The target is a bacterial aromatic ring-hydroxylating dioxygenase subunit alpha.

Target sequence: MGLRDTCGTLHENWYAACTSAELGTKKPLGRTILEEMLVVYRDMAGQPVALIDRCLHRNALLSEGDVFAGCIGCPYHGWTYNSQGQCVHIPSEGPERAIRPDKTLQSFPCMERDGLVWVYMGDPDNIRNEPFRMPFYKEKGWRSYYMITTFANGVTNLVENFMDVPHTVFVHSKWFRNQTRTEGEALVTRTATSVEIEYFHQDSIGFTERALNPKGLPMTHTDKFFMPNVTRVDYTYGDARNFVISSQITPVNQWESQVYTAIAFRFGWLNAIAEPFMRWYTRVVIEQDVRIMAIQSKALKRYGPQFMSTEADLVHEWIESLRDYAECGEQGDAPVPAAKRIRFWI

Starting minibinder: DEEEEKFKKRMRRIEKMAERLQKAASGGEADEEELEEMSEELYKEMRKLMRMFERMRRRRRRRGDDDDAEELEEELMKFFFVIFLKLLENF

Computed backbone of the complex, before any changes:
Amino acid sequence: MGLRDTCGTLHENWYAACTSAELGTKKPLGRTILEEMLVVYRDMAGQPVALIDRCLHRNALLSEGDVFAGCIGCPYHGWTYNSQGQCVHIPSEGPERAIRPDKTLQSFPCMERDGLVWVYMGDPDNIRNEPFRMPFYKEKGWRSYYMITTFANGVTNLVENFMDVPHTVFVHSKWFRNQTRTEGEALVTRTATSVEIEYFHQDSIGFTERALNPKGLPMTHTDKFFMPNVTRVDYTYGDARNFVISSQITPVNQWESQVYTAIAFRFGWLNAIAEPFMRWYTRVVIEQDVRIMAIQSKALKRYGPQFMSTEADLVHEWIESLRDYAECGEQGDAPVPAAKRIRFWI
Amino acid sequence: DEEEEKFKKRMRRIEKMAERLQKAASGGEADEEELEEMSEELYKEMRKLMRMFERMRRRRRRRGDDDDAEELEEELMKFFFVIFLKLLENF
């Protein structure tokens, strides 16, 4: 039973639940992470709080309730819970407001970092890591924004899609790669927690990449995967121009993921002018990927994963090795750090 | 129609603002802070155009003219590309 057959059990990690901008001070949000329903809201100090989205009384959704005085009230019978999940008021018992220790909701460690609200889905008494740092968020000289996208597919398939160069010729042909095929070479590197692709010989670049580099400055391109669910794509053009796409892929269930994509770029005084183009471009590209991932999921639902691989799929195999090792509780031999050059046509 | 005419008028306004910015950058008298300020003002106008586009796109999709909506999107993308390329050439 692999990570494509379920949404997995990698609970000992921080997952993005919403952007900071989405979470106001007056209304809660309902979110699902790894099939757990959560309510997220802000307490009186403005700090994010994450609780199980199930009233202890009769299972009504707390995310449909009201936030007041740092507490959340159930919309059904008004049972009220504080930021630690403790019930502090049961209207049918009268006006008394006191902590009822035996009536405590499961709470989830929650923090705000880099414009995202993060929730730890594992044992709150045994937190072993920190949220991934989204690169260049609000860093001087950089402009950044988030795109939030729902995909009808699972984390592993999305990571593979975001790390996959060959599909760009067919899926993004208007914008990313032209149809003139050339042989390329890349170095694929696996560490204990990451997979990186460094590309060489990018003579035949798509229309958009030529537009971003009109003077033909030296260009670099890398794709990186970080355990458990992060991809990062970097383009550089000479010394002064950068374009970085970082994706945090939050598993909702087996066939749904919520992806928080940070777009960061550095073009000097052109930053403001670049942003409208970047927003349009990234939206067009992401919508094409949403479409193809939904098409893939239809066949996966009926037939299960039955893949046949070529040399270009090494990066996918190495990502799977890291994720599968973690899913099995890190039993047996860890994937060995390695590096290998591959060749492909694109 | 009146909405389409307003859209084109704002496009022309943005083009003129982009020309002024390009001349300021190539003339060498504007410092980086001034260029950044001019860029932010142009960006505000581009945001207004994007909001107009979204209204026009939604209207066309409700009407069932998805091909027309896609064509409008491509036209806007070309417009922003031309402006961005023109400014990017200023080193």

All structures and binding effects here are computed, not measured, and could be mistaken.

## Variant 1

Q: Binder Glu73, in helix 3, rests against target Trp280. Does tryptophan in its place bring stronger predicted binding?

A: No, predicted binding roughly matches the starting sequence, which remains the working design. The new ring only grazes Trp280, so its bulk probably adds little, and binder Glu74 loses its salt bridge to target Lys174.

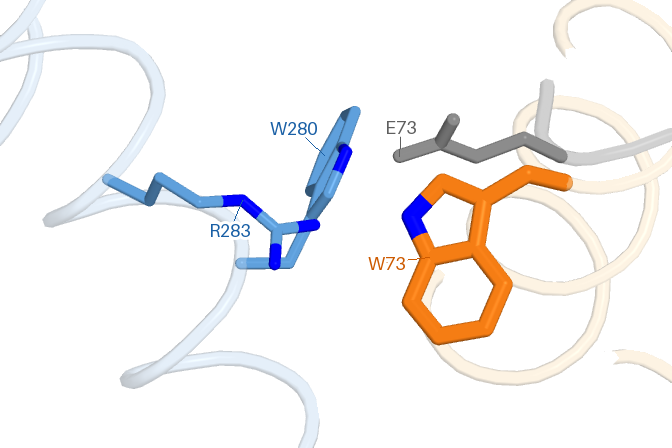
Tryptophan in place of Glu73 near target Trp280 and Arg283, with the old side chain overlaid in gray, the new one orange and target residues blue. Here and below, any dashes link polar atoms that lie close in one sampled model; the text follows the consensus of the predictions, so the two can differ.

## Variant 2

Q: Binder Tyr43, in helix 2, touches target Ala272, Glu275 and Pro276, while Leu87, in helix 3, touches target Leu270 and Ile273. Do leucine in place of Tyr43 and isoleucine in place of Leu87 reduce the predicted hold?

A: Yes, the modelled hold is reduced, and the binder cannot be placed reliably. Losing the broad ring or altering the leucine's shape may spoil the fit.

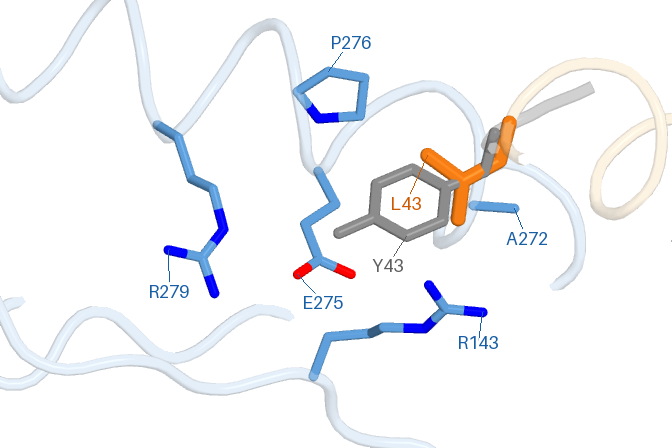
Leucine in place of Tyr43, with target Ala272, Glu275 and Pro276.

## Variant 3

Q: Binder Ser39, in helix 2, hydrogen-bonds to the backbone of target Trp269 and touches Ile273. With tryptophan in its place, is the binder predicted to attach better?

A: No, it is predicted to attach far less well, and its position becomes uncertain. A large ring probably cannot fit where the small hydroxyl reaches the target backbone.

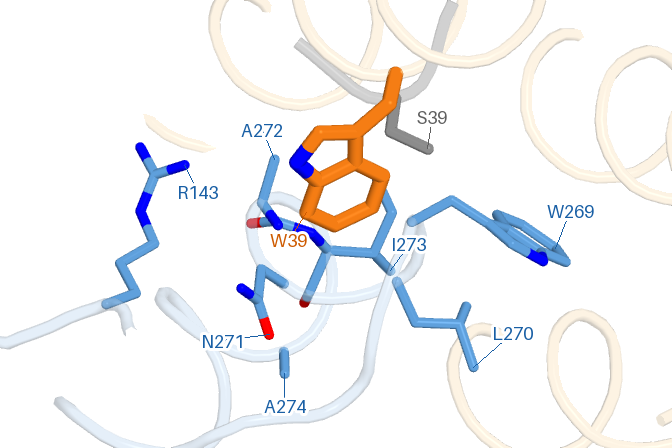
Tryptophan in place of Ser39, overlaid on the earlier pose near target Trp269 and Ile273.

## Variant 4

Q: In helix 3, binder Met77 touches target Trp175, Phe277 and Trp280, and Phe84 touches target Leu212, Ala274 and Phe277. Would isoleucine in place of both mature predicted affinity?

A: No, predicted affinity erodes sharply, and no dependable pose emerges. Short, branched isoleucine may lack the reach for these hydrophobic surfaces, though either substitution could be responsible.

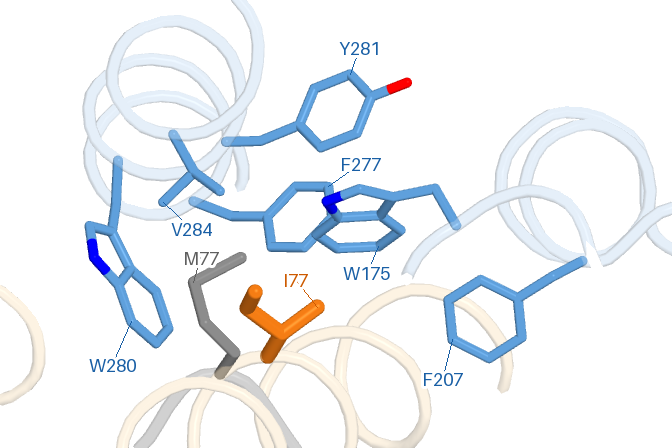
Isoleucine in place of Met77, with target Trp175, Phe277 and Trp280.

## Variant 5

Q: Binder Glu40, in helix 2, pairs with target Arg143 and touches Ala272, while Glu74, in helix 3, pairs with target Lys174. Do serine in place of Glu40 and tryptophan in place of Glu74 strengthen predicted binding?

A: No, predicted binding stays about level. Ser40 makes no lasting contact, while Trp74 lies against target Trp175 and Trp280. The new aromatic contacts may offset the lost salt bridges.

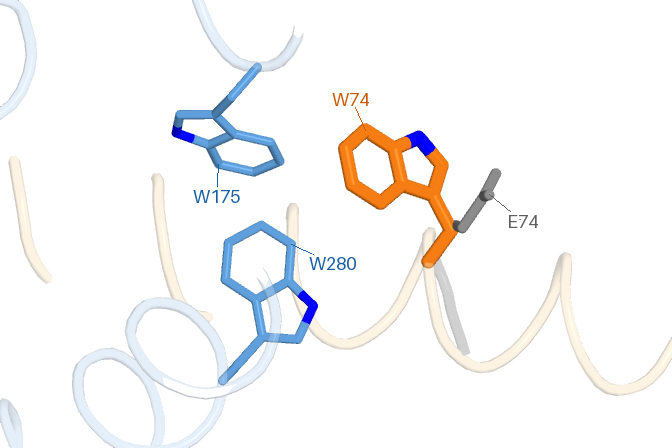
Tryptophan in place of Glu74, with the old binder overlaid, beside target Trp175 and Trp280.

## Variant 6

Q: Binder Phe91, in the terminal loop, just brushes target Lys215 and Arg241. Does asparagine in its place loosen the predicted hold?

A: No, the modelled hold becomes much firmer, and this becomes the working design. Asn91 makes a backbone hydrogen bond to Arg241 and touches target Trp269. Binder Phe84 and Leu88 now reach target Phe267, and Leu85 trades target Ala211 for Pro214. The smaller, polar residue probably lets the end of helix 3 settle more snugly.

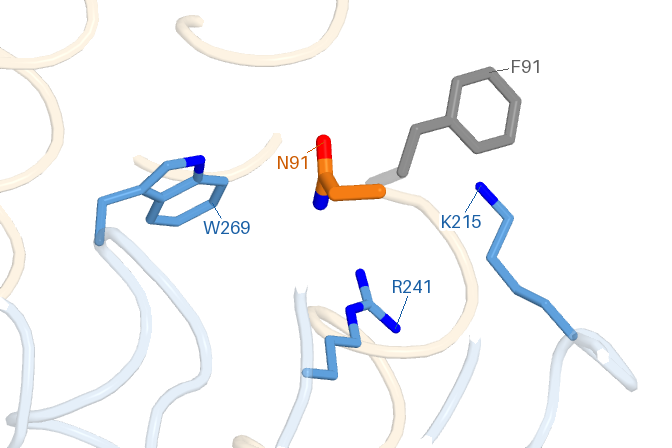
Asparagine in place of Phe91, with target Lys215, Arg241 and Trp269.

## Variant 7

Q: Binder Glu32, in helix 2, skims target Trp269, and Glu89, in helix 3, touches target Pro214. With tryptophan in place of both, is attachment predicted to improve?

A: No, the binder is predicted to attach less well. Trp32 meets target Gly268 and Trp269, and Trp89 keeps Pro214. However, binder Leu88 loses target Phe267 and a backbone hydrogen bond to Arg241, while Leu85 slips back to target Ala211. The added bulk may unseat the helix end.

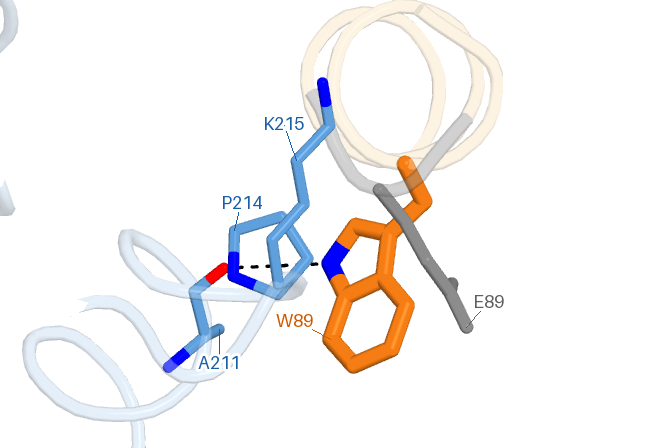
Tryptophan in place of Glu89, with target Ala211, Pro214 and Lys215.

## Variant 8

Q: Binder Phe84 now touches target Phe267, Ile273 and Ala274, and Leu87 touches target Leu270 and Ile273. Would tyrosine in place of Phe84 and lysine in place of Leu87 mature predicted affinity?

A: No, predicted affinity falls steeply. Tyr84 hydrogen-bonds to the backbone of target Ala211, and Lys87 sits near the likewise positive target Arg241. The binder shifts, breaking the Ser39 hydrogen bond and Glu40 salt bridge. Polar groups probably suit this oily patch poorly.

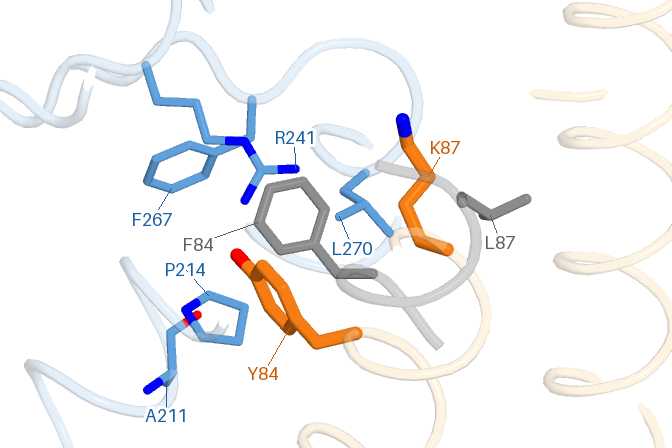
Tyrosine in place of Phe84 and lysine in place of Leu87, with the old binder overlaid, near target Ala211, Arg241 and Leu270.

## Variant 9

Q: Binder Glu73 still lies against target Trp280. Does phenylalanine in its place give stronger predicted binding?

A: No, predicted binding weakens. Phe73 also touches Trp280, while binder Phe84 exchanges target Phe267 for Phe277. These contacts do not clearly explain why phenylalanine costs something when tryptophan earlier did not.

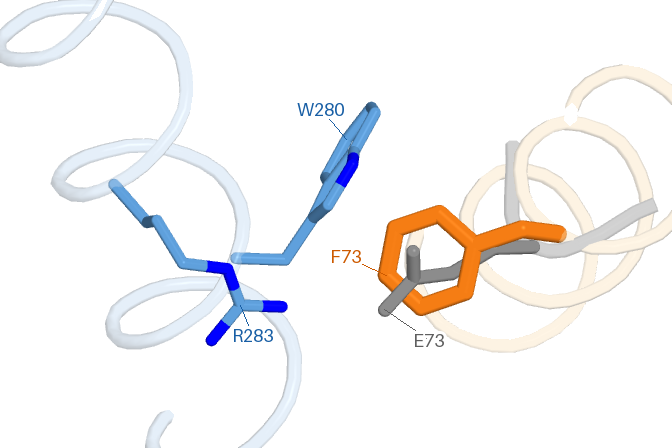
Phenylalanine in place of Glu73, with target Trp280 and Arg283.

## Variant 10

Q: In helix 3, binder Phe81 touches target Phe207, Ala211 and Phe277. Binder Leu88 touches target Leu212, Pro214, Phe267, Leu270 and Arg241, with a backbone hydrogen bond to the last. Do tyrosine in place of Phe81 and isoleucine in place of Leu88 reduce the predicted hold?

A: No, the modelled hold is essentially unaffected, and the working design stands. Both residues keep their neighbors, although the hydrogen bond disappears. Similar side chains apparently cover the same surface.

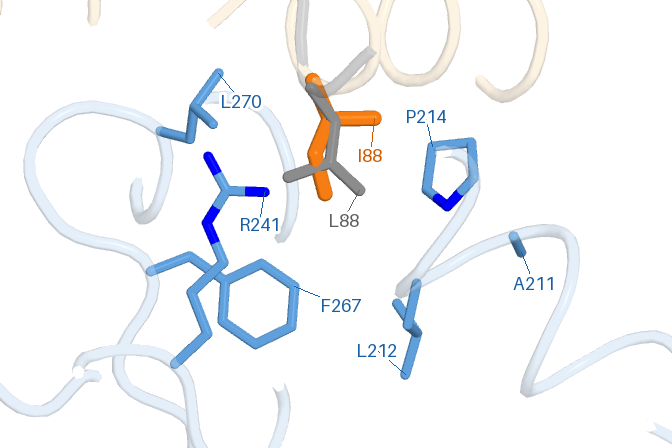
Isoleucine in place of Leu88, with target Leu212, Pro214, Arg241, Phe267 and Leu270.

## Variant 11

Q: Binder Glu74 pairs with target Lys174, and Met77 now touches target Trp280. With leucine in place of Glu74 and tyrosine in place of Met77, is the binder predicted to attach better?

A: Yes, it attaches better in the prediction, and both substitutions join the working design. Leu74 meets target Trp175 and Trp280, Tyr77 meets target Pro276 and Trp280, and binder Glu73 gains a hydrogen bond to Trp280. Together, covering these rings plausibly outweighs the lost salt bridge.

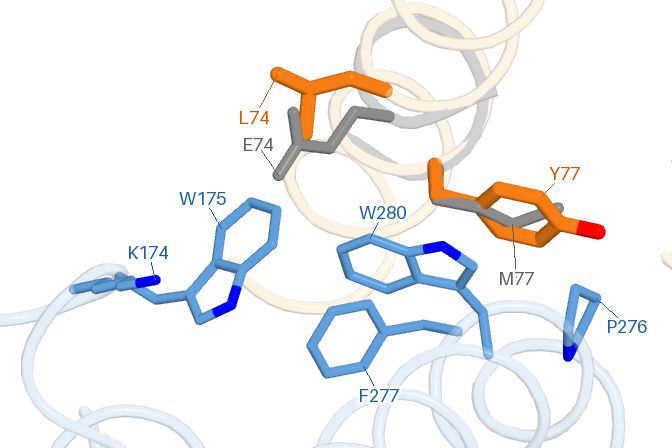
Leucine in place of Glu74 and tyrosine in place of Met77, with target Trp175, Pro276 and Trp280.

## Variant 12

Q: Binder Glu40 pairs with target Arg143 and touches Ala272, while Glu73 hydrogen-bonds to target Trp280. Would glutamine in place of Glu40 and leucine in place of Glu73 mature predicted affinity?

A: No, predicted affinity erodes. Both replacements hardly reach their former partners. Uncharged glutamine cannot form a salt bridge and leucine's side chain cannot hydrogen-bond, so either loss may contribute.

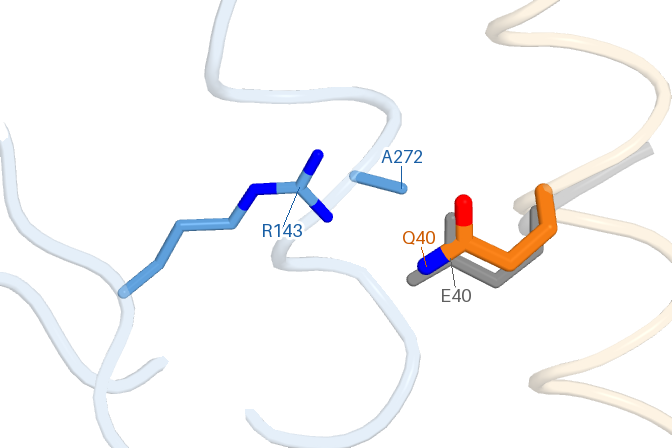
Glutamine in place of Glu40, with target Arg143 and Ala272.

## Variant 13

Q: Binder Met50, in helix 2, touches target Pro276, and Leu85, in helix 3, touches target Pro214. Do glutamate in place of Met50 and valine in place of Leu85 strengthen predicted binding?

A: Yes, stronger binding is predicted, and the working design takes both. Glu50 scarcely meets Pro276, and Val85 keeps Pro214. Binder Glu36 gains contact with target Trp269, and Met46 with target Ile273. Helix 2 may sit better, but neither substitution can be credited alone.

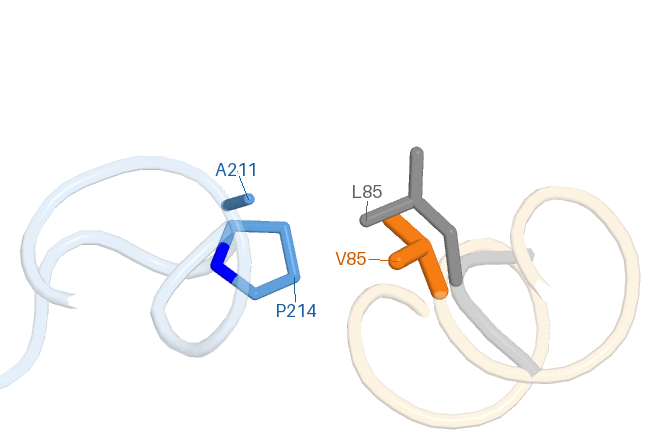
Valine in place of Leu85, with target Ala211 and Pro214.

## Variant 14

Q: Binder Val85 touches target Pro214. Does isoleucine in its place reduce the predicted hold?

A: No, the modelled hold is about the same, and valine stays. Ile85 also reaches target Leu212, but the extra carbon seems to add little.

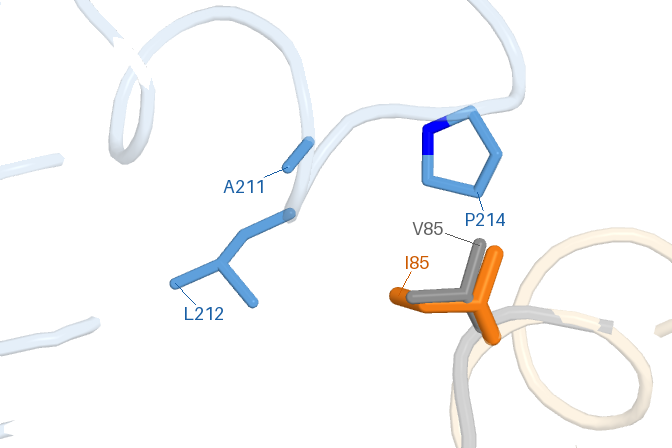
Isoleucine in place of Val85, with target Ala211, Leu212 and Pro214.

## Variant 15

Q: Binder Glu36, in helix 2, touches target Trp269, and Glu89 touches target Pro214. With tyrosine in place of Glu36 and aspartate in place of Glu89, is attachment predicted to improve?

A: No, predicted attachment is much as before, so neither is kept. Tyr36 adds contact with target Gly268, and Asp89 a backbone hydrogen bond to target Lys215. Binder Glu40 loses target Ala272 and Phe81 loses target Phe207, perhaps cancelling those gains.

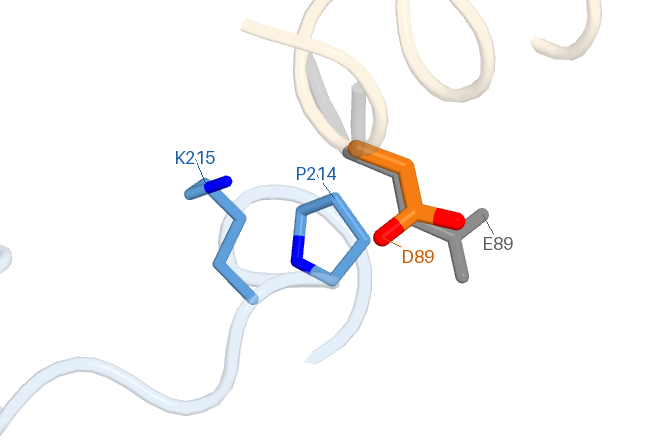
Aspartate in place of Glu89, with target Pro214 and Lys215.

## What the predictions favor

The best design is variant 13, which carries Glu50, Leu74, Tyr77, Val85 and Asn91 and is predicted to bind far better than the start.

Final sequence: DEEEEKFKKRMRRIEKMAERLQKAASGGEADEEELEEMSEELYKEMRKLERMFERMRRRRRRRGDDDDAEELELELYKFFFVIFVKLLENN

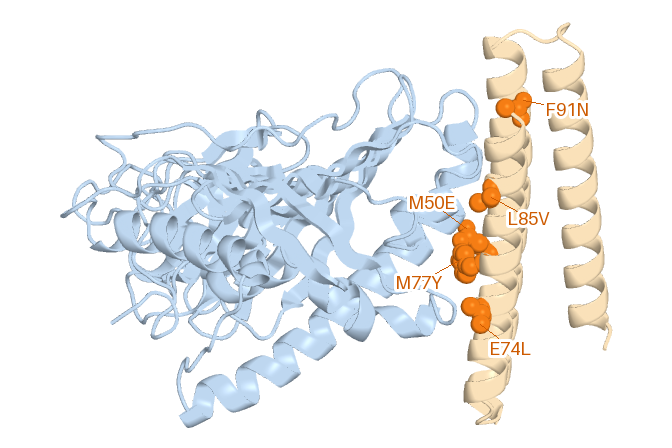
The final complex, with the target pale blue, the binder pale orange and the changed side chains as orange spheres.

The predictions favor a largely hydrophobic helix 3. Binder Leu74 and Tyr77 cover target Trp175 and Trp280, an aromatic residue at 81 meets target Phe207 and Phe277, and Phe84, Leu87 and an aliphatic residue at 88 cover target Leu212, Phe267 and Leu270. Valine or isoleucine at 85 suits target Pro214, and asparagine is much preferred to phenylalanine at 91, beside target Arg241.

In helix 2, they favor small Ser39 against the backbone of target Trp269, and Tyr43 over target Pro276. Binder Glu40 and Glu73 supply polar links to target Arg143 and Trp280.

They disfavor tryptophan at binder position 39 and phenylalanine at 73. Judged only in pairs, they also disfavor tryptophans at 32 and 89, leucine at 43 with isoleucine at 87, isoleucines at 77 and 84, glutamine at 40 with leucine at 73, and tyrosine at 84 with lysine at 87.